The target is a DUF1694 domain-containing protein from Pseudalkalibacillus caeni, possibly just one domain of it. The binding site spans a helix, a strand and the adjoining loops, and the binder is a nanobody.

Target sequence: MKWRGIGLNQEMENILNAGMTGTPETKPAERIVFLSSIRERVKIALTYNQVLTKDLYEEAARAIERNKNCHLYLNGDLPYEAMSKYIKKANKSGVSFTIVNRGDKTSPLGLVLASDTAIDEPNIFVEDARFKREMS

Starting nanobody: QVQLQESGGGLVQAGGSLRLSCAASGSTSGIFLMGWYRQAPGKEREQVAGIFSDGLTNYADSVKGRFTISRDNDTVYLQMNSLKPEDTAVYYCAADTRTSGIDFDNLDYWGQGTQVTVSS

In silico complex, binder last:
Amino acid sequence: MKWRGIGLNQEMENILNAGMTGTPETKPAERIVFLSSIRERVKIALTYNQVLTKDLYEEAARAIERNKNCHLYLNGDLPYEAMSKYIKKANKSGVSFTIVNRGDKTSPLGLVLASDTAIDEPNIFVEDARFKREMS
Amino acid sequence: QVQLQESGGGLVQAGGSLRLSCAASGSTSGIFLMGWYRQAPGKEREQVAGIFSDGLTNYADSVKGRFTISRDNDTVYLQMNSLKPEDTAVYYCAADTRTSGIDFDNLDYWGQGTQVTVSS
């Protein structure tokens, strides 16, 4: 499996693909991919490039509004303007967030909304045309 | 080129309030992010609250609803209400001029810190 335009090692690609199917992976590499969280806790995730688009992903915005007990994780490699539309939603909804910078370890994801408990959400991605192009 | 000076720390009883201030001076027009961090003995430094140049804010879960960050020109405030002994720490003002790739564990500019002690 390959994420186009993103330099991933094989372990990270396997974790990401397992997250697409809901199959759990090992915890240490999993926390890199899911921006400090783990797959079992994730409510919704967006790829780096999905967050970069100018338009707000309504699926993520609704998830932030409806899940006030979750925490929002954002990829710190993103330009602020890409993140600010989701930070604004988090501020209005009372959802806390963390901007994650892992130095030399980068995630292909731009946004993760996650619980502090296992919720085992079966479908965590927005599998639109942009998402599918990255998978090809 | 950015200097930060904290004030307002001190000793307060649990349940009390304090207001910290941080005045920025120097080349302040490029400041994108200002915020407060704290470090208790034997613990890692942690972000408490931040405010971006567009007014959006961030809070640690442990202080949410009790602490309020605000900004007036080049001065940032932290209103701390309902203080708990667990809030005892050295509080640092910090700032950054980068608009992307910010290392939120290590901003570019830091104050000297002000002690906050909450007694029971």

Numbering is sequential along each chain, not an antibody scheme. All structures and binding effects here come from computation, not experiment. Each mutant is compared with the parent, meaning the best design so far.

## Leu56 to Tyr

Leu56 in the binder's CDR2 rests against Ser84, Ile87 and Lys88 on the target helix. With Tyr here, predicted affinity falls far below the parent's. No reliable binding pose emerges, probably because the ring is too large for the space.

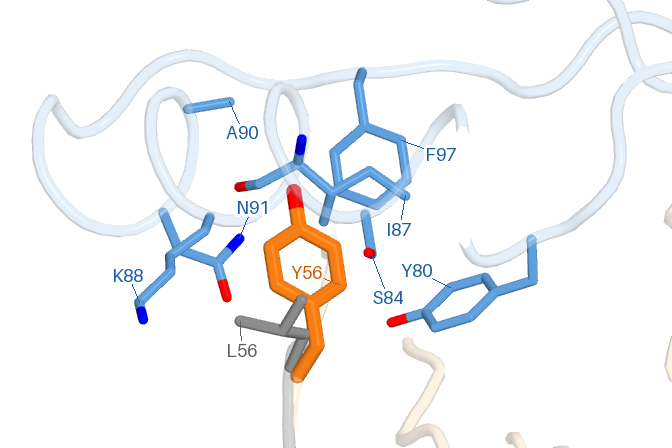
Leu56 (gray) to Tyr (orange), overlaid on the parent's pose, with target residues including Ser84, Ile87 and Lys88 in blue. These views use one predicted model apiece and draw its polar contacts as dashes; a bond that most other predictions lack is treated as absent in the text.

## Phe104 to Asp

Phe104 in CDR3 packs against the target's Ile99. The Asp mutant is predicted to engage the target much less strongly than the parent. It has no dependable pose, and a charge likely makes a poor replacement for a hydrophobic contact.

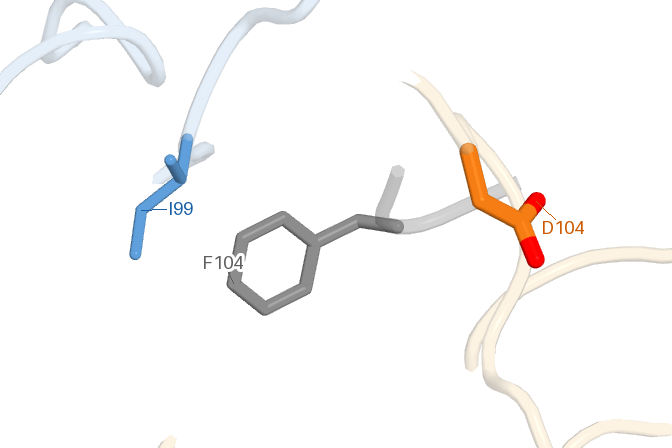
Phe104 to Asp, overlaid on the parent's pose beside target Ile99.

## Asn58 to Gly

Asn58 in CDR2 lies against the target's Phe97 and hydrogen-bonds to its backbone. Following mutation to Gly, predicted binding is essentially unaltered. Gly only grazes Phe97, so this parent seems able to spare the side chain.

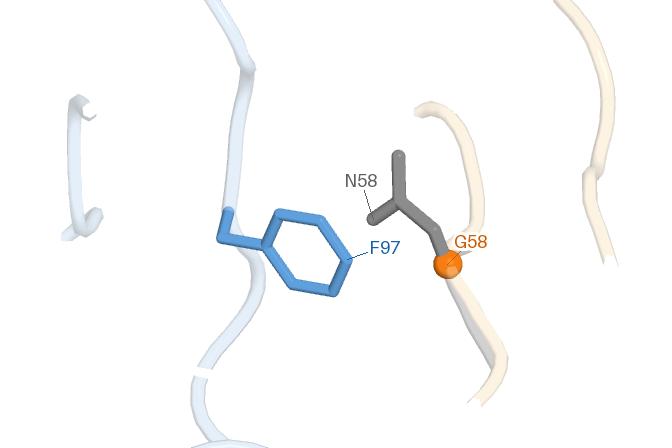
Asn58 to Gly, with target Phe97.

## Asn58 to Ser

Ser now replaces the same Asn, with its packing and hydrogen bond to target Phe97. In the model, this mutant associates about as readily as the parent. Ser keeps the packing but not the bond, and binder Gly101 loses its backbone bond to target Gly76. Neither bond appears essential here.

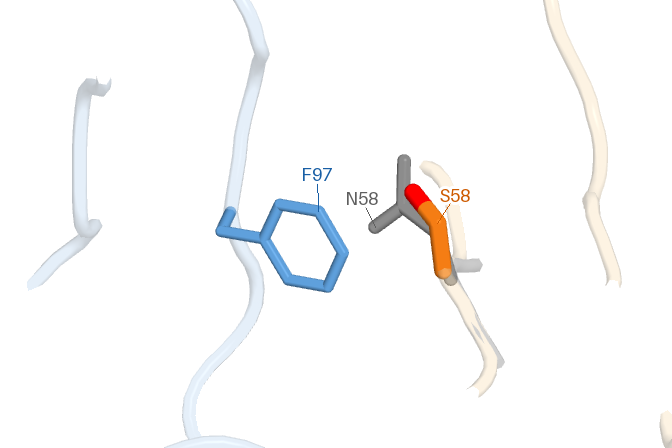
Asn58 to Ser, with target Phe97.

## Asp54 to Thr

Asp54 in CDR2 both hydrogen-bonds to and packs against the target's Tyr80. With Thr, computed affinity declines sharply. The model finds no convincing pose, perhaps because neutral, branched Thr cannot reproduce the carboxylate's bond or the local loop shape.

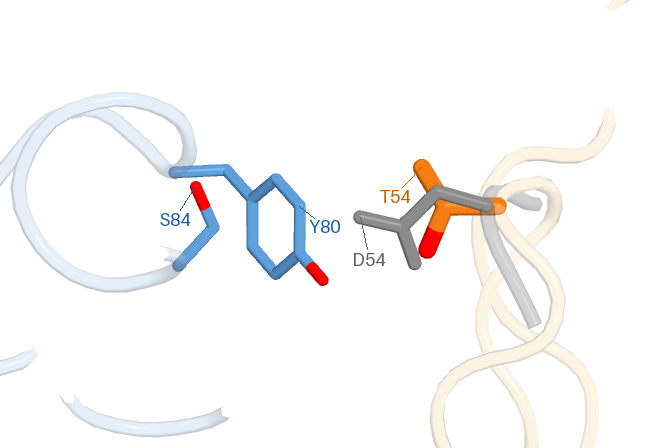
Asp54 to Thr, overlaid on the parent's pose near target Tyr80 and Ser84.

## Thr99 to Phe

Thr99 in CDR3 forms a backbone-to-backbone hydrogen bond with the target's Tyr80. The Phe mutant is expected to bind far less strongly than the parent. The ring packs against target Tyr80 and Glu81, but the bond is gone, suggesting that the added bulk pushes the backbones out of alignment.

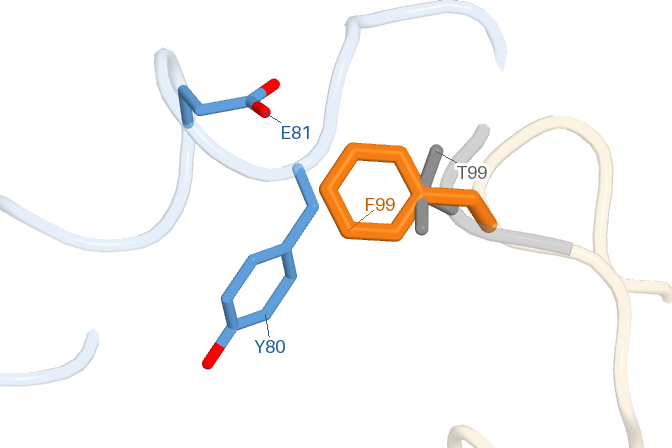
Thr99 to Phe, with target Tyr80 and Glu81.

## Phe32 to Leu

Phe32 in CDR1 leans on the target's Tyr80. Following mutation to Leu, predicted binding is enhanced, and this mutant becomes the parent.

Leu still touches Tyr80, while binder Tyr59 gains a backbone hydrogen bond to target Ser96. Binder Ile102 trades its backbone bond to target Asn101 for one to Gly76 and now packs against target Ile99. The smaller side chain may let the neighboring loops settle more closely.

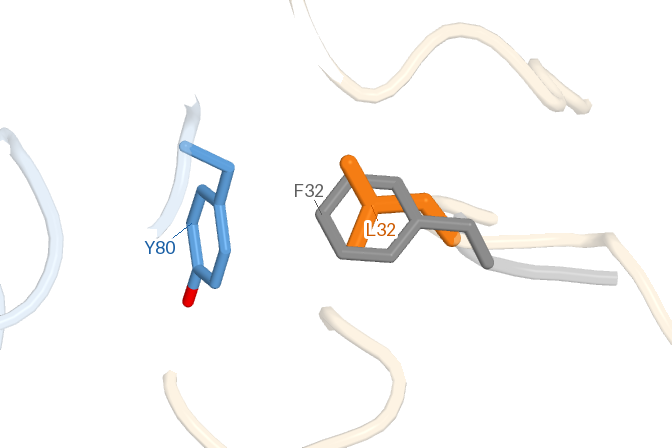
Phe32 to Leu, with target Tyr80.

## Thr57 to Trp

In this parent, Thr57 in CDR2 hydrogen-bonds to the target's Asn91 through both backbone and side chain. The Trp mutant is modelled as associating more readily, so it becomes the parent, carrying Leu32 along. The backbone bond survives and the indole packs against Asn91. That broad contact plausibly outweighs the lost side-chain bond.

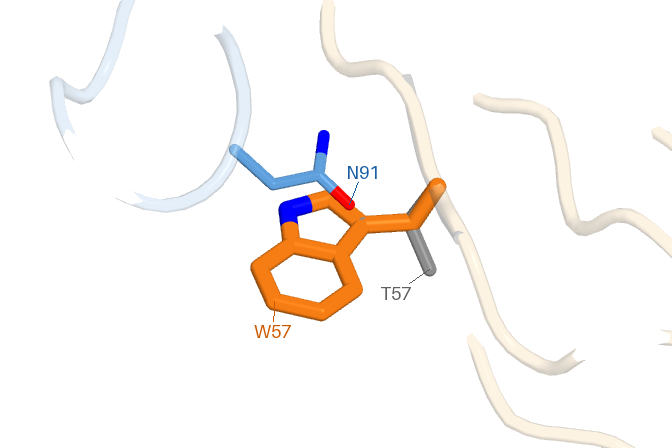
Thr57 to Trp, with target Asn91.

## Asn58 to Gly, with Leu32 and Trp57

Asn58 still packs against target Phe97 and bonds to its backbone. With Gly in this background, predicted affinity drops below the parent's.

Gly again hardly reaches Phe97. Binder Phe52 also loses its contact with target Ile99, and binder Tyr59 and Ser100 lose their bonds to target Ser96 and Asp77. Since this mutation was neutral earlier, Asn58 may help support the revised arrangement of contacts.

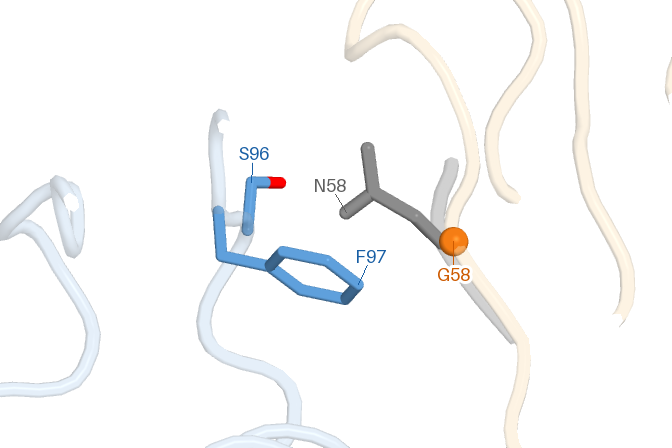
Asn58 to Gly, with target Ser96 and Phe97.

## Leu32 to Thr

The binder's Leu32 packs against target Tyr80. The Thr mutant is predicted to engage the target about as strongly as the parent, which keeps Leu. Thr makes no consistent contact with the target, so the earlier gain probably came more from removing Phe than from Leu's own packing.

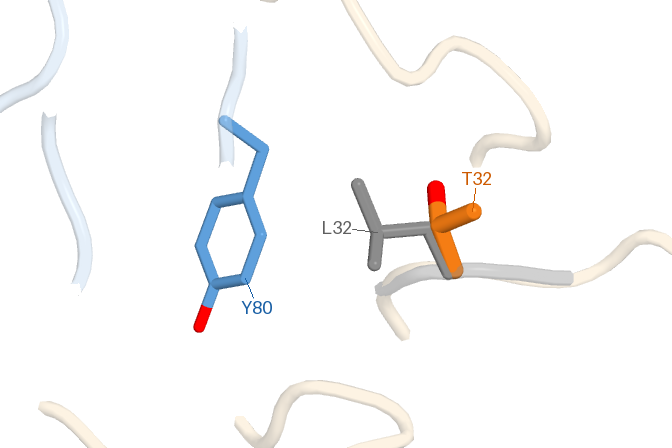
Leu32 to Thr, with target Tyr80.

## Phe52 to Leu

Phe52 in CDR2 spans the target's Tyr80, Phe97 and Ile99. Following mutation to Leu, computed binding is reduced. Only the Tyr80 contact remains, so Leu seems too small to bridge helix and strand as the ring does.

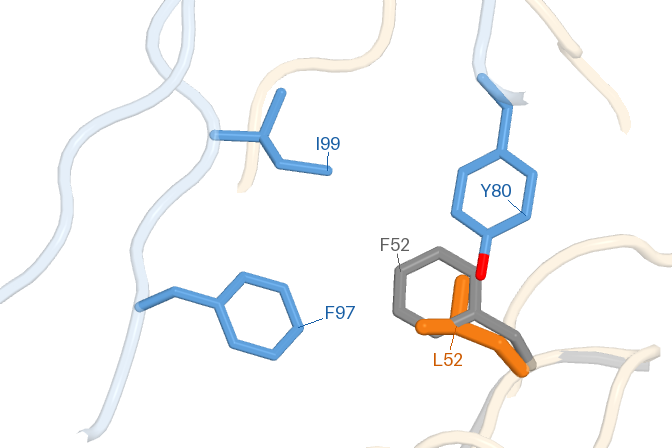
Phe52 to Leu, with target Tyr80, Phe97 and Ile99.

## Leu56 to Phe

The binder's Leu56 still sits against target Ser84, Ile87 and Lys88. The Phe mutant is predicted to associate far less readily than the parent.

Phe keeps the Ile87 and Lys88 contacts but loses Ser84. Hydrogen bonds from binder Tyr59, Ser100 and Phe104 to target Ser96, Asp77 and Ile99, respectively, also disappear. Since Phe lacks Tyr's hydroxyl, the ring itself is the likely problem in both mutants.

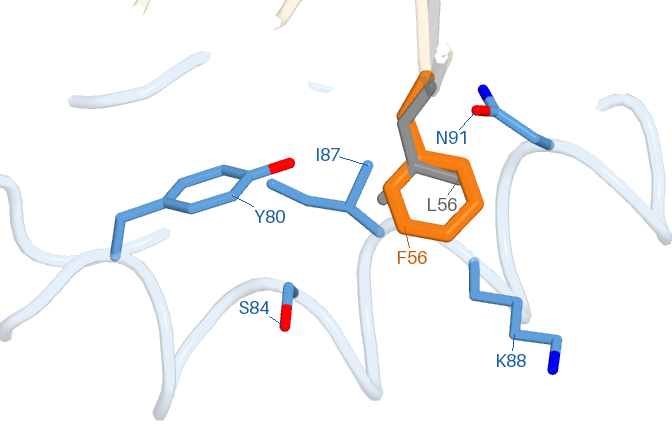
Leu56 to Phe, with target residues including Ser84, Ile87 and Lys88.

## Ser100 to Arg

Ser100 in CDR3 hydrogen-bonds to the backbone of the target's Asp77. With Arg, predicted affinity shows no real departure from the parent's, so Ser stays. Arg keeps that bond, adds one to target Tyr48 and packs against target Pro79. The contacts don't explain why these additions bring no gain.

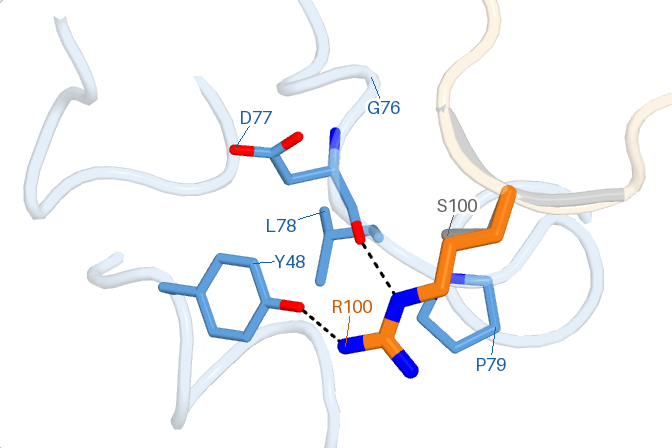
Ser100 to Arg, with target Tyr48, Asp77 and Pro79.

## Tyr59 to His

Tyr59 in CDR2 bonds to the target's Ser96 through its own backbone. The His mutant is expected to bind about as strongly as the parent and is not carried forward. The bond persists, as one might expect when it doesn't involve the side chain. Binder Asp61 gains a hydrogen bond to target His71 and binder Ile102 reaches target Tyr80, with no evident benefit.

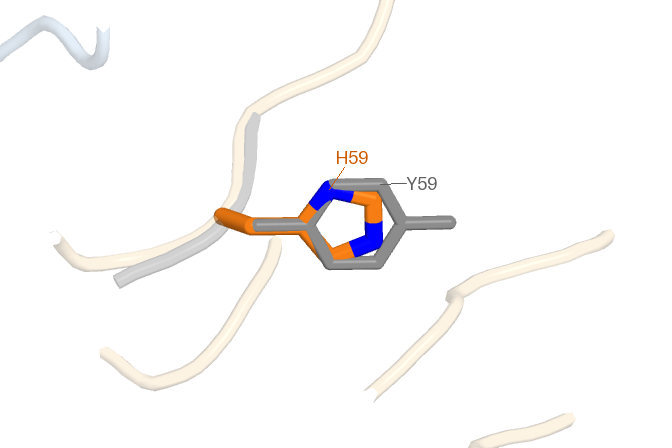
Tyr59 to His, with no target residue near enough to be drawn.

## Phe104 to Leu

The binder's Phe104 now packs along target Phe97, Thr98 and Ile99, and forms a backbone-to-backbone bond with Ile99. Following mutation to Leu, modelled binding is about unaltered, and the parent keeps Phe.

Leu retains only the Ile99 packing, and binder Phe52, Asn58 and Tyr59 lose their links to target Ile99, the Phe97 backbone and Ser96, respectively. Binder Ile102 may compensate by packing against target Tyr80 and bonding to Asn101. Taken with the Asp result, this suggests that hydrophobicity matters more here than aromaticity.

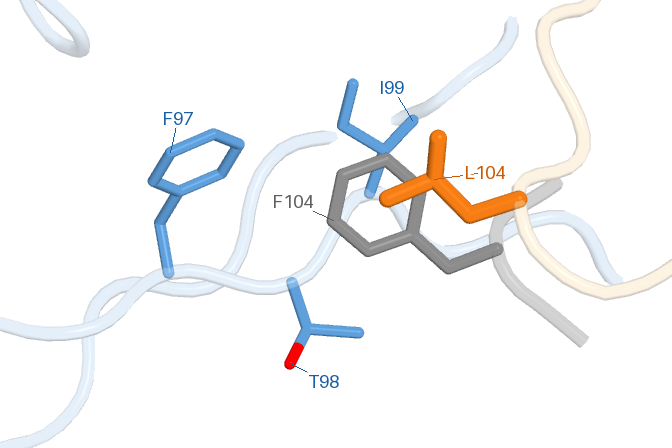
Phe104 to Leu, with target Phe97, Thr98 and Ile99.

## What the target wants

The best design carries Phe32 to Leu and Thr57 to Trp. It is predicted to bind far better than the starting nanobody, with a confidently modelled interface.

Final nanobody: QVQLQESGGGLVQAGGSLRLSCAASGSTSGILLMGWYRQAPGKEREQVAGIFSDGLWNYADSVKGRFTISRDNDTVYLQMNSLKPEDTAVYYCAADTRTSGIDFDNLDYWGQGTQVTVSS

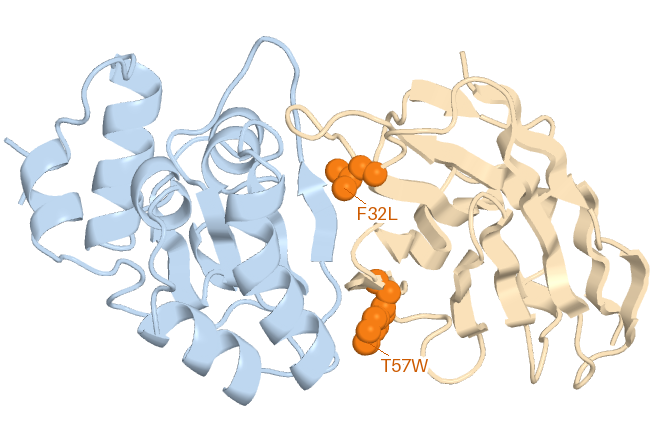
The final complex, with the target in pale blue, the binder in pale orange and the mutated side chains as orange spheres.

The predictions favor a binder that covers the target's Tyr80, Phe97 and Ile99 while fitting closely against its helix. CDR2 supplies much of this: aromatic Phe52 bridges those three residues, Asp54 bonds to Tyr80, Leu56 fits beside Ile87, and Trp57 lies against Asn91. Asn58 is worth keeping once Leu32 and Trp57 are present.

Elsewhere on the binder, the models prefer something smaller than Phe at 32, compact Thr at 99, and a hydrophobic Phe or Leu at 104. Positions 59 and 100 tolerate the replacements tried. The changes to avoid are aromatic rings at 56, Phe at 99, Thr at 54, Asp at 104 and, less severely, Leu at 52.